# Tracing nanobody mutations against a DALR anticodon-binding domain

How can one binder satisfy a surface where charged groups, amides and greasy side chains lie close together? Covering hydrophobic groups is generally favorable, but any polar neighbor stripped of water needs a new partner in the right place. This was the problem posed by a site made of helices and loops on a DALR anticodon-binding domain-containing protein from Veillonella.

The target sequence, possibly a single domain of that protein: ELVQAYTRMYNLVKDVEYTGVNSDLLKEDAENELFEAASKASEASSAAWEAGDYDAVVAVPATLVPAINKFFVDVMVMDKDEAIKANRLQLVRLAY

The starting binder, a 112-residue nanobody: EVQLVESGGGLVQAGGSLRLSCVASGILIEDNYVAWYRQPPGNERDWVATILNEKTNYADSVKGRFTVSRDNAKNTLYLQMNSLEPEDTATYYCWDADHDIWGQGTLVTVSS

The predicted pose of the binder on its target:
């Protein structure tokens, strides 16, 4: 489950450079939830790294799986609106 | 041996319809993020349609004319193409994002 979700994300964003998520373009509840979860995960990972708690660092990716799964069920990343599509790919890149 | 095999392409008059199939073997596509792309002659591959679970999305150029669906019992992805236009002429590919696997393509030619 974790491996499948992260493999899908990698394949979607392997050629996408992260430039930032525009929060004004987040339309679906699942988009907002993933953005919040990814932001929290980034903070938790940084805090654990600085504290030398490397077991906690490696555990962080699993904490995102519920939000990632909901995102892929509820949100179509390849939206017809290019700005929405680009922003959704930025969000996936952030969570990856 | 994992593969996706497209079929159903051919020559059709403008305004006509075709249904493309993409049969998966060696993997199950049931819960996967799968898509149709097309490559017009001399151009890059363009996204056409995506399906994940029951959710579908379409490129503007095909919305209302094309329908993507999946038959999990047959492990097959379909693209129903209606009201075809000469601009739809392309090689159509299916793609499974979960495994990063492409089919070899099926040629659709729409004549006026």
């Amino acid at each position: 489950e974790l491996v499948q979700a992260y493999t899908r994300m990698y394949n979607l964003v392997k050629d996408v450079e992260y430039t930032g998520v525009n929060s004004d373009l987040l339309k679906e509840d699942a988009e907002n939830e993933l953005f919040e979860a990814a932001s929290k995960a980034s903070e938790a990972s940084s805090a654990a790294w600085e504290a030398g708690d490397y077991d906690a660092v490696v555990a962080v990716p699993a904490t995102l799986v519920p939000a990632i799964n909901k995102f892929f069920v509820d949100v179509m990343v390849m939206d017809k609106d290019e700005a929405i599509k680009a922003n959704r790919l930025q969000l996936v890149r952030l969570a990856y | 041996e994992v593969q996706l095999v497209e079929s159903g392409g051919g020559l059709v008059q403008a305004g006509g319809s075709l249904r493309l199939s993409c049969v998966a073997s060696g993997i199950l596509i049931e819960d996967n993020y799968v898509a149709w792309y097309r490559q017009p002659p001399g151009n890059e591959r363009d996204w056409v349609a995506t399906i994940l679970n029951e959710k579908t999305n379409y490129a503007d150029s095909v919305k209302g004319r094309f329908t993507v669906s999946r038959d999990n019992a047959k492990n097959t992805l379909y693209l129903q193409m209606n009201s075809l236009e000469p601009e739809d002429t392309a090689t159509y590919y299916c793609w499974d994002a979960d495994h990063d696997i492409w089919g070899q393509g099926t040629l659709v030619t729409v004549s006026s």

Numbering runs sequentially along each chain and follows no antibody scheme. All structures and outcomes were computed, and none was confirmed by experiment. Each candidate was made from the working design, the best one up to that point. The starting nanobody could not be placed on the target with confidence.

## Candidate 1: N57V/A97L

With N57V in CDR2 and A97L in CDR3, predicted affinity rose, and this became the working design. A defined pose emerged, in which binder V57 rested on target M76. Binder L97 lay against target R8, N11 and L12, with a backbone hydrogen bond to N11. Added hydrophobic surface plausibly helped seat the loops, though neither mutation was tested alone.

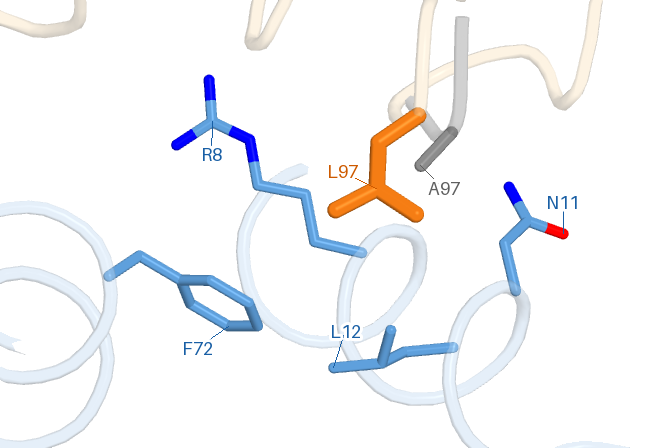
A97L beside target R8, N11, L12 and F72, with the old side chain gray, the new one orange and target residues blue. Only one of the repeated predictions is pictured each time, with dashes for its possible hydrogen bonds; only those that persist from model to model count as bonds in the text.

## Candidate 2: K55N/D100E

Predicted binding was much weaker with K55N in CDR2 and D100E in CDR3. Binder K55 had formed a salt bridge with target D74, and binder D100 another with target K14. The candidate had no reliable pose. Asparagine removes one charge and glutamate pushes the other farther out, so either could have spoiled an ion pair.

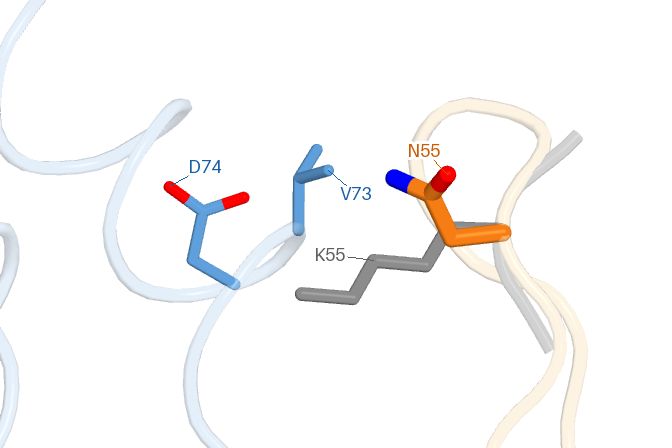
K55N overlaid on the earlier pose, near target V73 and D74.

## Candidate 3: D100T

D100T alone made predicted affinity fall sharply. The aspartate had touched target N11 while pairing with K14, and with threonine the placement became uncertain. Threonine is polar but neutral, which suggests that hydrogen bonding ability could not stand in for a well-positioned carboxylate.

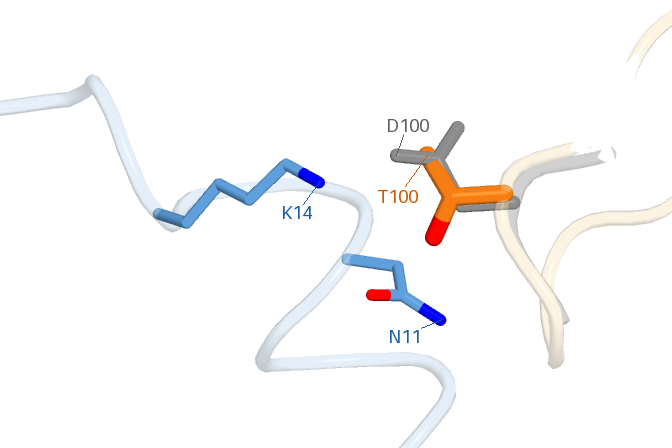
D100T overlaid on the earlier pose, with target N11 and K14.

## Candidate 4: L52K/N53D/D98N

The combination L52K/N53D/D98N underperformed badly in silico. In CDR2, L52 had covered target F72 and V73, and binder N53 had also met V73. In CDR3, D98 had bonded to target Q4, R8 and N11. The mutations put charges beside a hydrophobic patch and neutralized the salt bridge partner of R8; either could explain why no dependable pose remained.

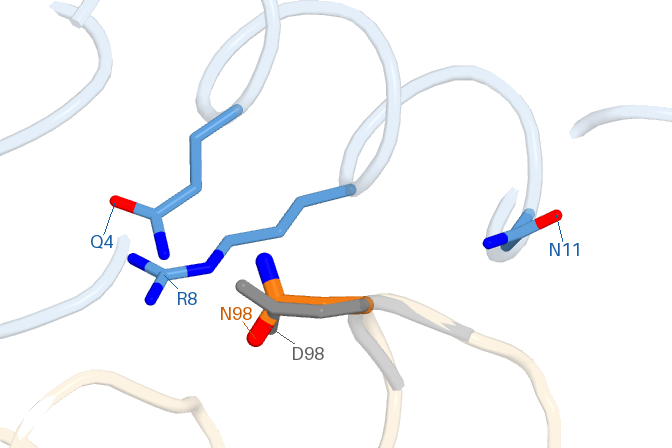
D98N overlaid on the earlier pose, among target Q4, R8 and N11.

## Candidate 5: Y33H

Y33H, in CDR1, was predicted to diminish binding greatly. The tyrosine had lain against target R8 and F72, a pairing that suits a broad aromatic ring. Histidine is smaller and more polar, and may have served those neighbors poorly, but its own contacts could not be trusted.

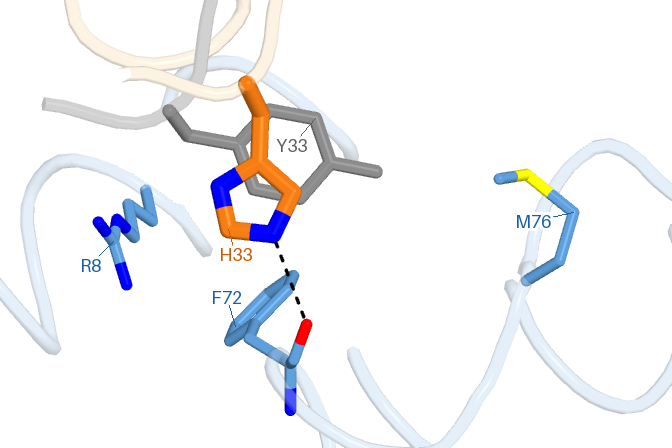
Y33H with target R8, F72 and M76.

## Candidate 6: D100Q

Predicted binding was heavily reduced by D100Q, and the pose became unreliable. Glutamine is longer than aspartate and cannot form a salt bridge with target K14. Together with D100T, this pointed to a need for negative charge at this CDR3 position.

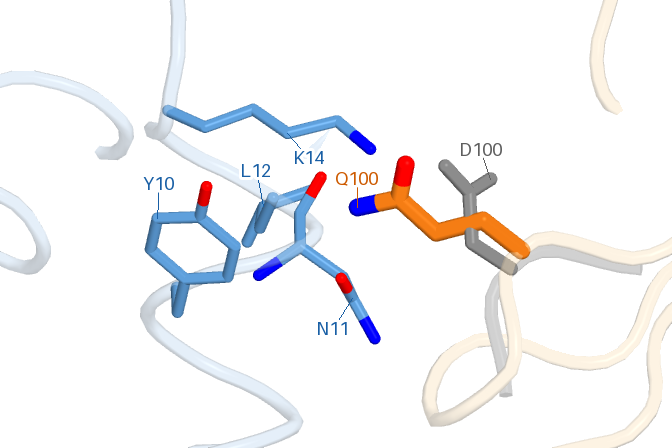
D100Q overlaid on the earlier pose, near target Y10, N11, L12 and K14.

## Candidate 7: K55M

With K55M, predicted affinity fell, though less steeply than with D100Q. The lysine had touched target V73 and engaged D74 through both a salt bridge and a hydrogen bond to its backbone. Methionine keeps a long flexible chain, yet gave no secure pose, so the charged tip probably contributed in this design.

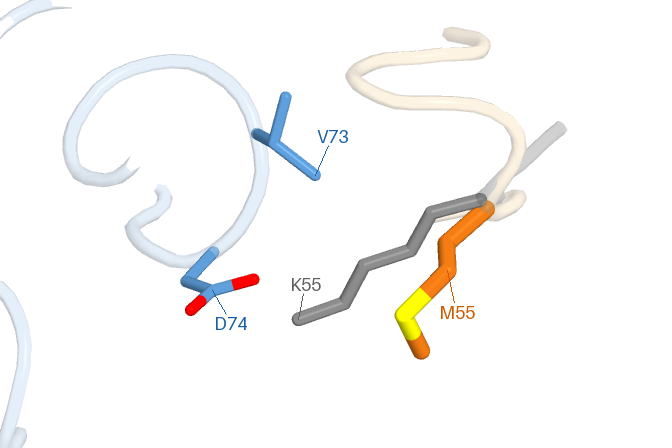
K55M overlaid on the earlier pose, beside target V73 and D74.

## Candidate 8: N32Y/L52W

N32Y/L52W gave far weaker predicted binding. Binder N32, in CDR1, had only grazed target R8, whereas L52 sat directly on target F72 and V73. Two bulky rings may have crowded the interface, although the pose was too uncertain to show this.

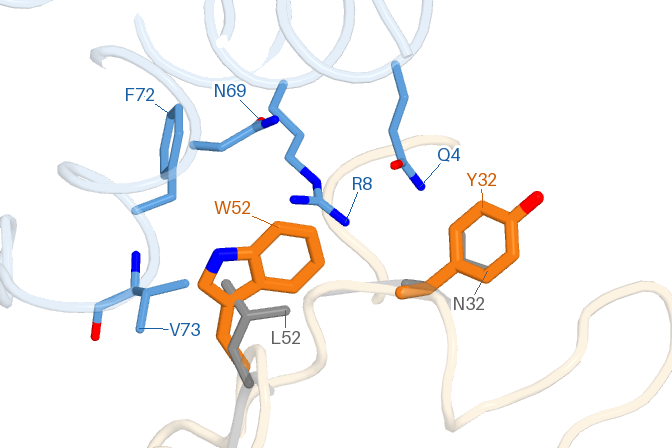
N32Y and L52W overlaid on the earlier pose, with target Q4, R8, N69, F72 and V73.

## Candidate 9: V57H

V57H was predicted to boost binding greatly and was carried into the working design. Histidine leaned on target M76, as valine had. Elsewhere, binder N32 gained a hydrogen bond to target Q4, and binder L52 reached target R8. Binder K55 lost its hydrogen bond to the target D74 backbone, and binder D98 stopped packing against R8 but kept the salt bridge. The ring may have let the interface settle differently, but these contacts do not explain so large a gain.

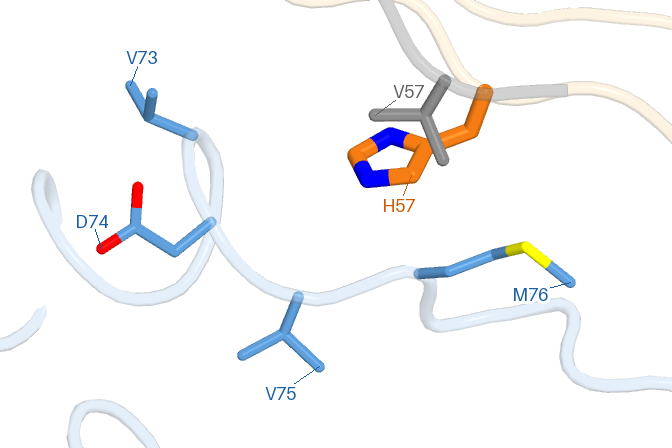
V57H beside target V73, D74, V75 and M76.

## Candidate 10: N32D/N53M

N32D/N53M left predicted binding essentially unchanged, and the pair was not kept. Binder D32 preserved the hydrogen bond to target Q4, while M53 merely brushed target V73, where asparagine had made fuller contact. A more hydrophobic side chain does not necessarily fit more closely.

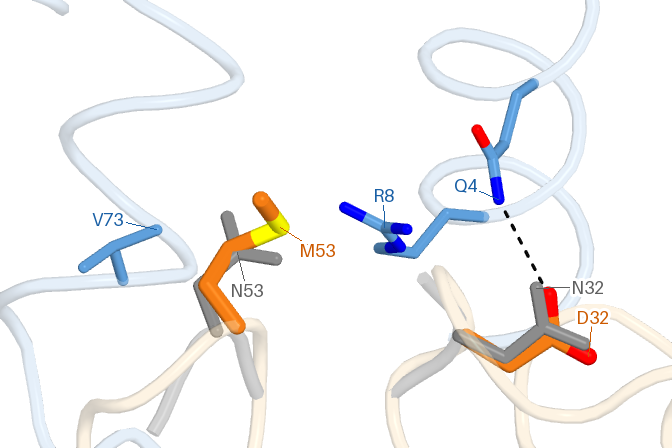
N32D and N53M with target Q4, R8 and V73.

## Candidate 11: Y33D/L52N

Predicted affinity fell steeply with Y33D/L52N, and no clear pose survived. Both original residues had pressed against target R8 and F72, with L52 also covering target V73. Small polar replacements probably removed much of this shared packing surface, and an acid near R8 evidently did not compensate.

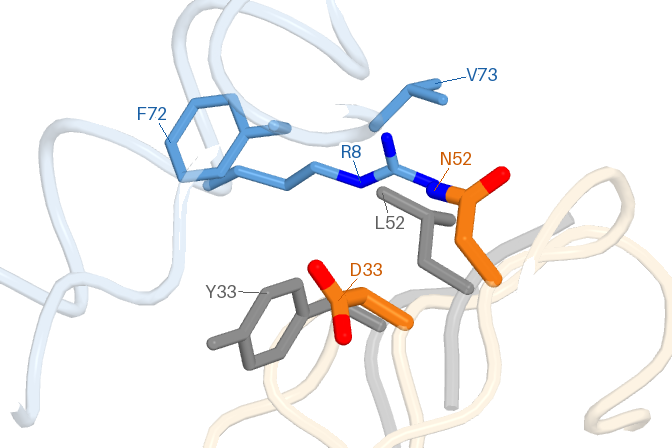
Y33D and L52N near target R8, F72 and V73.

## Candidate 12: D31R/D98I

D31R/D98I underperformed the working design by a wide margin in silico. Binder D31, in CDR1, had made backbone hydrogen bonds to target Q4 and R8. The D98 side chain had engaged those same residues, which isoleucine cannot do by hydrogen bond or charge. The new arginine might also have repelled target R8, but the pose was too doubtful to tell.

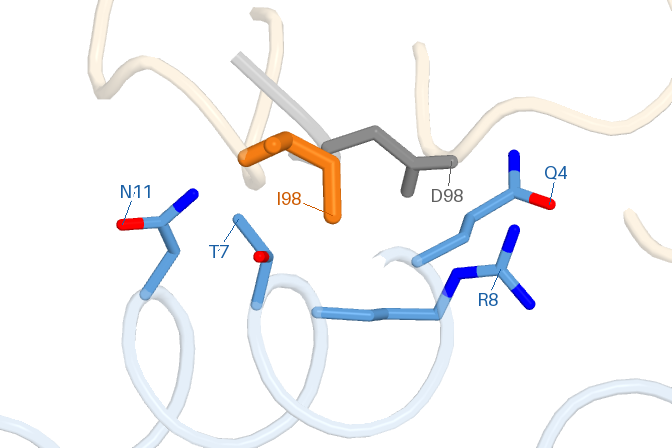
D98I overlaid on the earlier pose, with target Q4, T7, R8 and N11.

## Candidate 13: Y33V/L97F/D98N

For Y33V/L97F/D98N, predicted binding was greatly reduced. All three binder positions had contacted target R8: Y33 and L97 by packing, and D98 by charge. Shrinking one, enlarging another and neutralizing the third plausibly dismantled the arginine's surroundings, and the nanobody lost its defined placement.

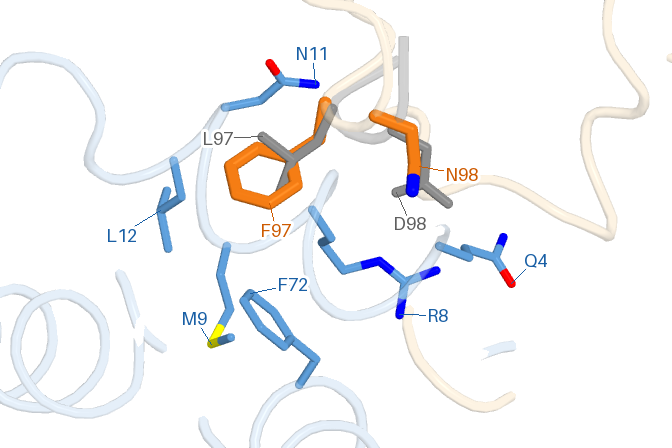
L97F and D98N overlaid on the earlier pose, near target residues including R8, N11, L12 and F72.

## Candidate 14: L97R/D98N/D100E

Changing CDR3 by L97R/D98N/D100E made predicted binding far weaker. This loop had offered acids to target R8 and K14, with L97 nestled against target R8, N11 and L12. It now had no convincing pose. Adding a positive charge while removing a negative one likely suited this basic stretch poorly, though the individual effects could not be separated.

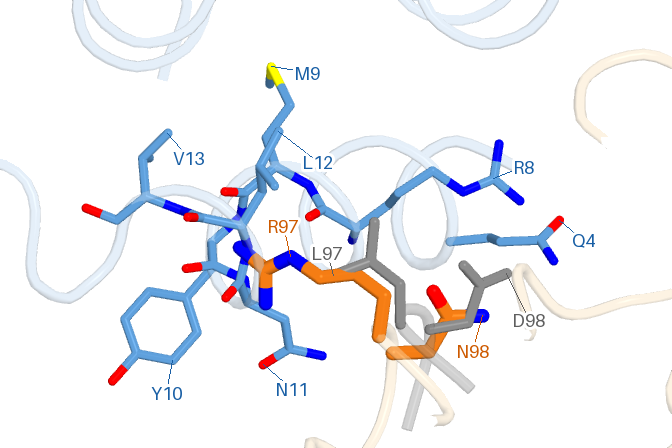
L97R and D98N overlaid on the earlier pose, near target residues including Q4, R8, N11 and L12.

## Candidate 15: D31N

Predicted affinity held about level with D31N, and the working design stayed as it was. The backbone hydrogen bonds to target Q4 and R8 persisted. Such bonds need no side-chain charge, which may explain the tolerance.

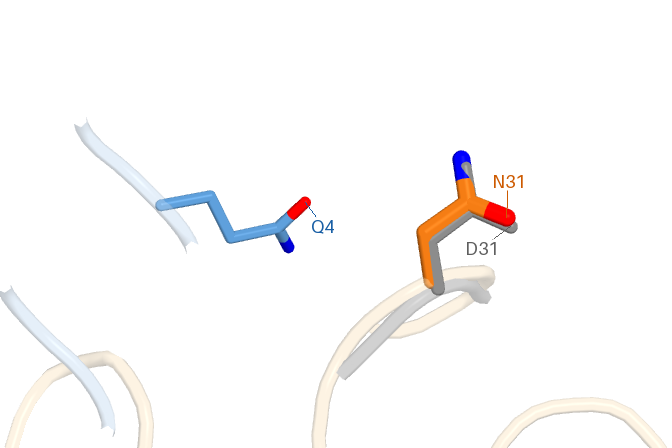
D31N beside target Q4.

## Candidate 16: D31H/L52W/Y58V

D31H/L52W/Y58V was predicted to diminish binding severely, leaving the pose unresolved. Binder D31 had contributed backbone bonds, and Y58 in CDR2 had scarcely reached target M76, while L52 fitted against target R8, F72 and V73. Because candidate 8 also carried L52W, excess bulk there was a reasonable suspect, though an unproven one.

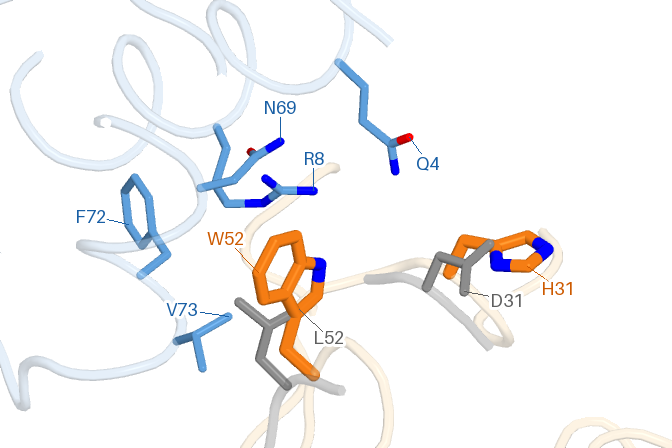
D31H and L52W with target Q4, R8, N69, F72 and V73.

## Candidate 17: D31T/V34L/N53M

D31T/V34L/N53M outperformed the working design in silico and replaced it. Binder T31 kept the backbone bonds to target Q4 and R8 and added a hydrogen bond to Q4, whose amide suits a hydroxyl partner. Position 34 in CDR1 had no consistent target contact before or after, and M53 only skimmed target V73. The new bond is a plausible cause, but L34 might have altered packing within the nanobody, and no mutation can be credited alone.

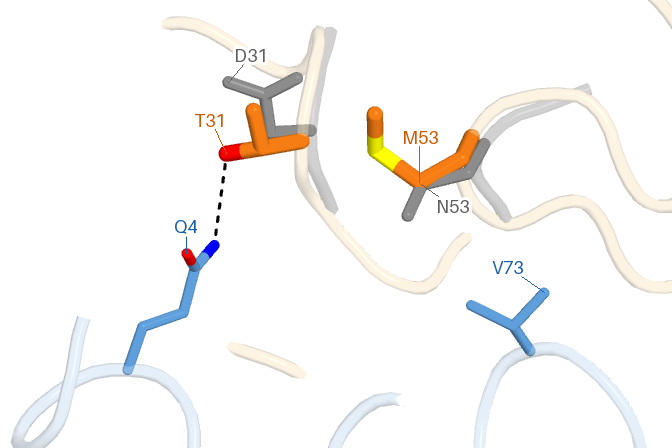
D31T and N53M with target Q4 and V73.

## Candidate 18: N32E/Y33Q/D98I

With N32E/Y33Q/D98I, predicted affinity fell a long way, and the pose could no longer be trusted. Binder N32 and D98 had both hydrogen-bonded to target Q4, while Y33 and D98 held target R8. Losing the aromatic ring and the salt bridge probably contributed, as earlier mutations at those positions suggested.

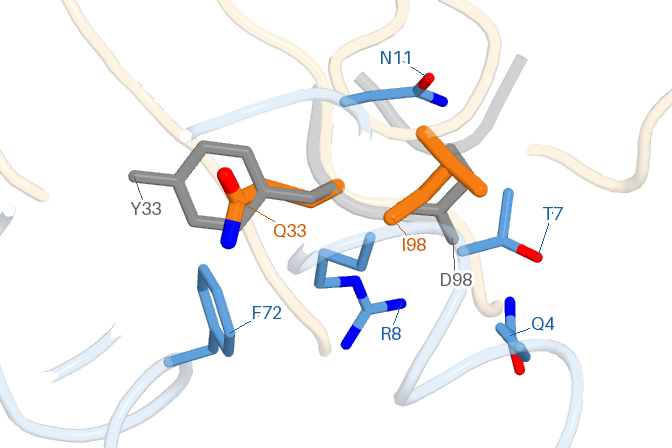
Y33Q and D98I overlaid on the earlier pose, with target Q4, T7, R8, N11 and F72.

## The resulting design

Candidate 17 was the best overall, differing from the start by D31T/V34L/N53M/N57H/A97L. Its predicted binding was far stronger than that of the starting nanobody, although confidence in its interface was only moderate.

Its sequence: EVQLVESGGGLVQAGGSLRLSCVASGILIETNYLAWYRQPPGNERDWVATILMEKTHYADSVKGRFTVSRDNAKNTLYLQMNSLEPEDTATYYCWDLDHDIWGQGTLVTVSS

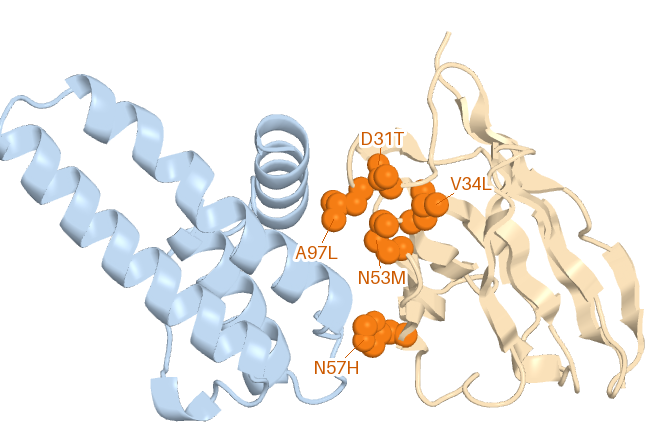
The whole final complex, with the target pale blue, the binder pale orange and side chains that differ from the start as orange spheres.

## What this target wants from a binder

The predictions favored a packing core around target R8, L12, F72 and V73, built from a broad aromatic at binder Y33 and medium-sized aliphatic side chains at L52 and L97. Beside it they favored aspartates, with binder D98 facing target R8 and Q4, and binder D100 facing target K14. Single mutations supported Y33 and D100, whereas the case for L52, L97 and D98 rested on combinations.

Near target M76, histidine at binder position 57 was strongly preferred to valine. Lysine was preferred to methionine at 55, although the final model retained only its contact with target V73. The framework also took part, with W47 against target M76 and M78 and D60 paired with target K80, but neither position was varied. Near target Q4, small polar residues suited binder positions 31 and 32, with some freedom in charge.

The predictions argued against neutralizing the CDR3 aspartates or replacing Y33 with something smaller. More tentatively, they disfavored larger or more polar replacements for either core leucine.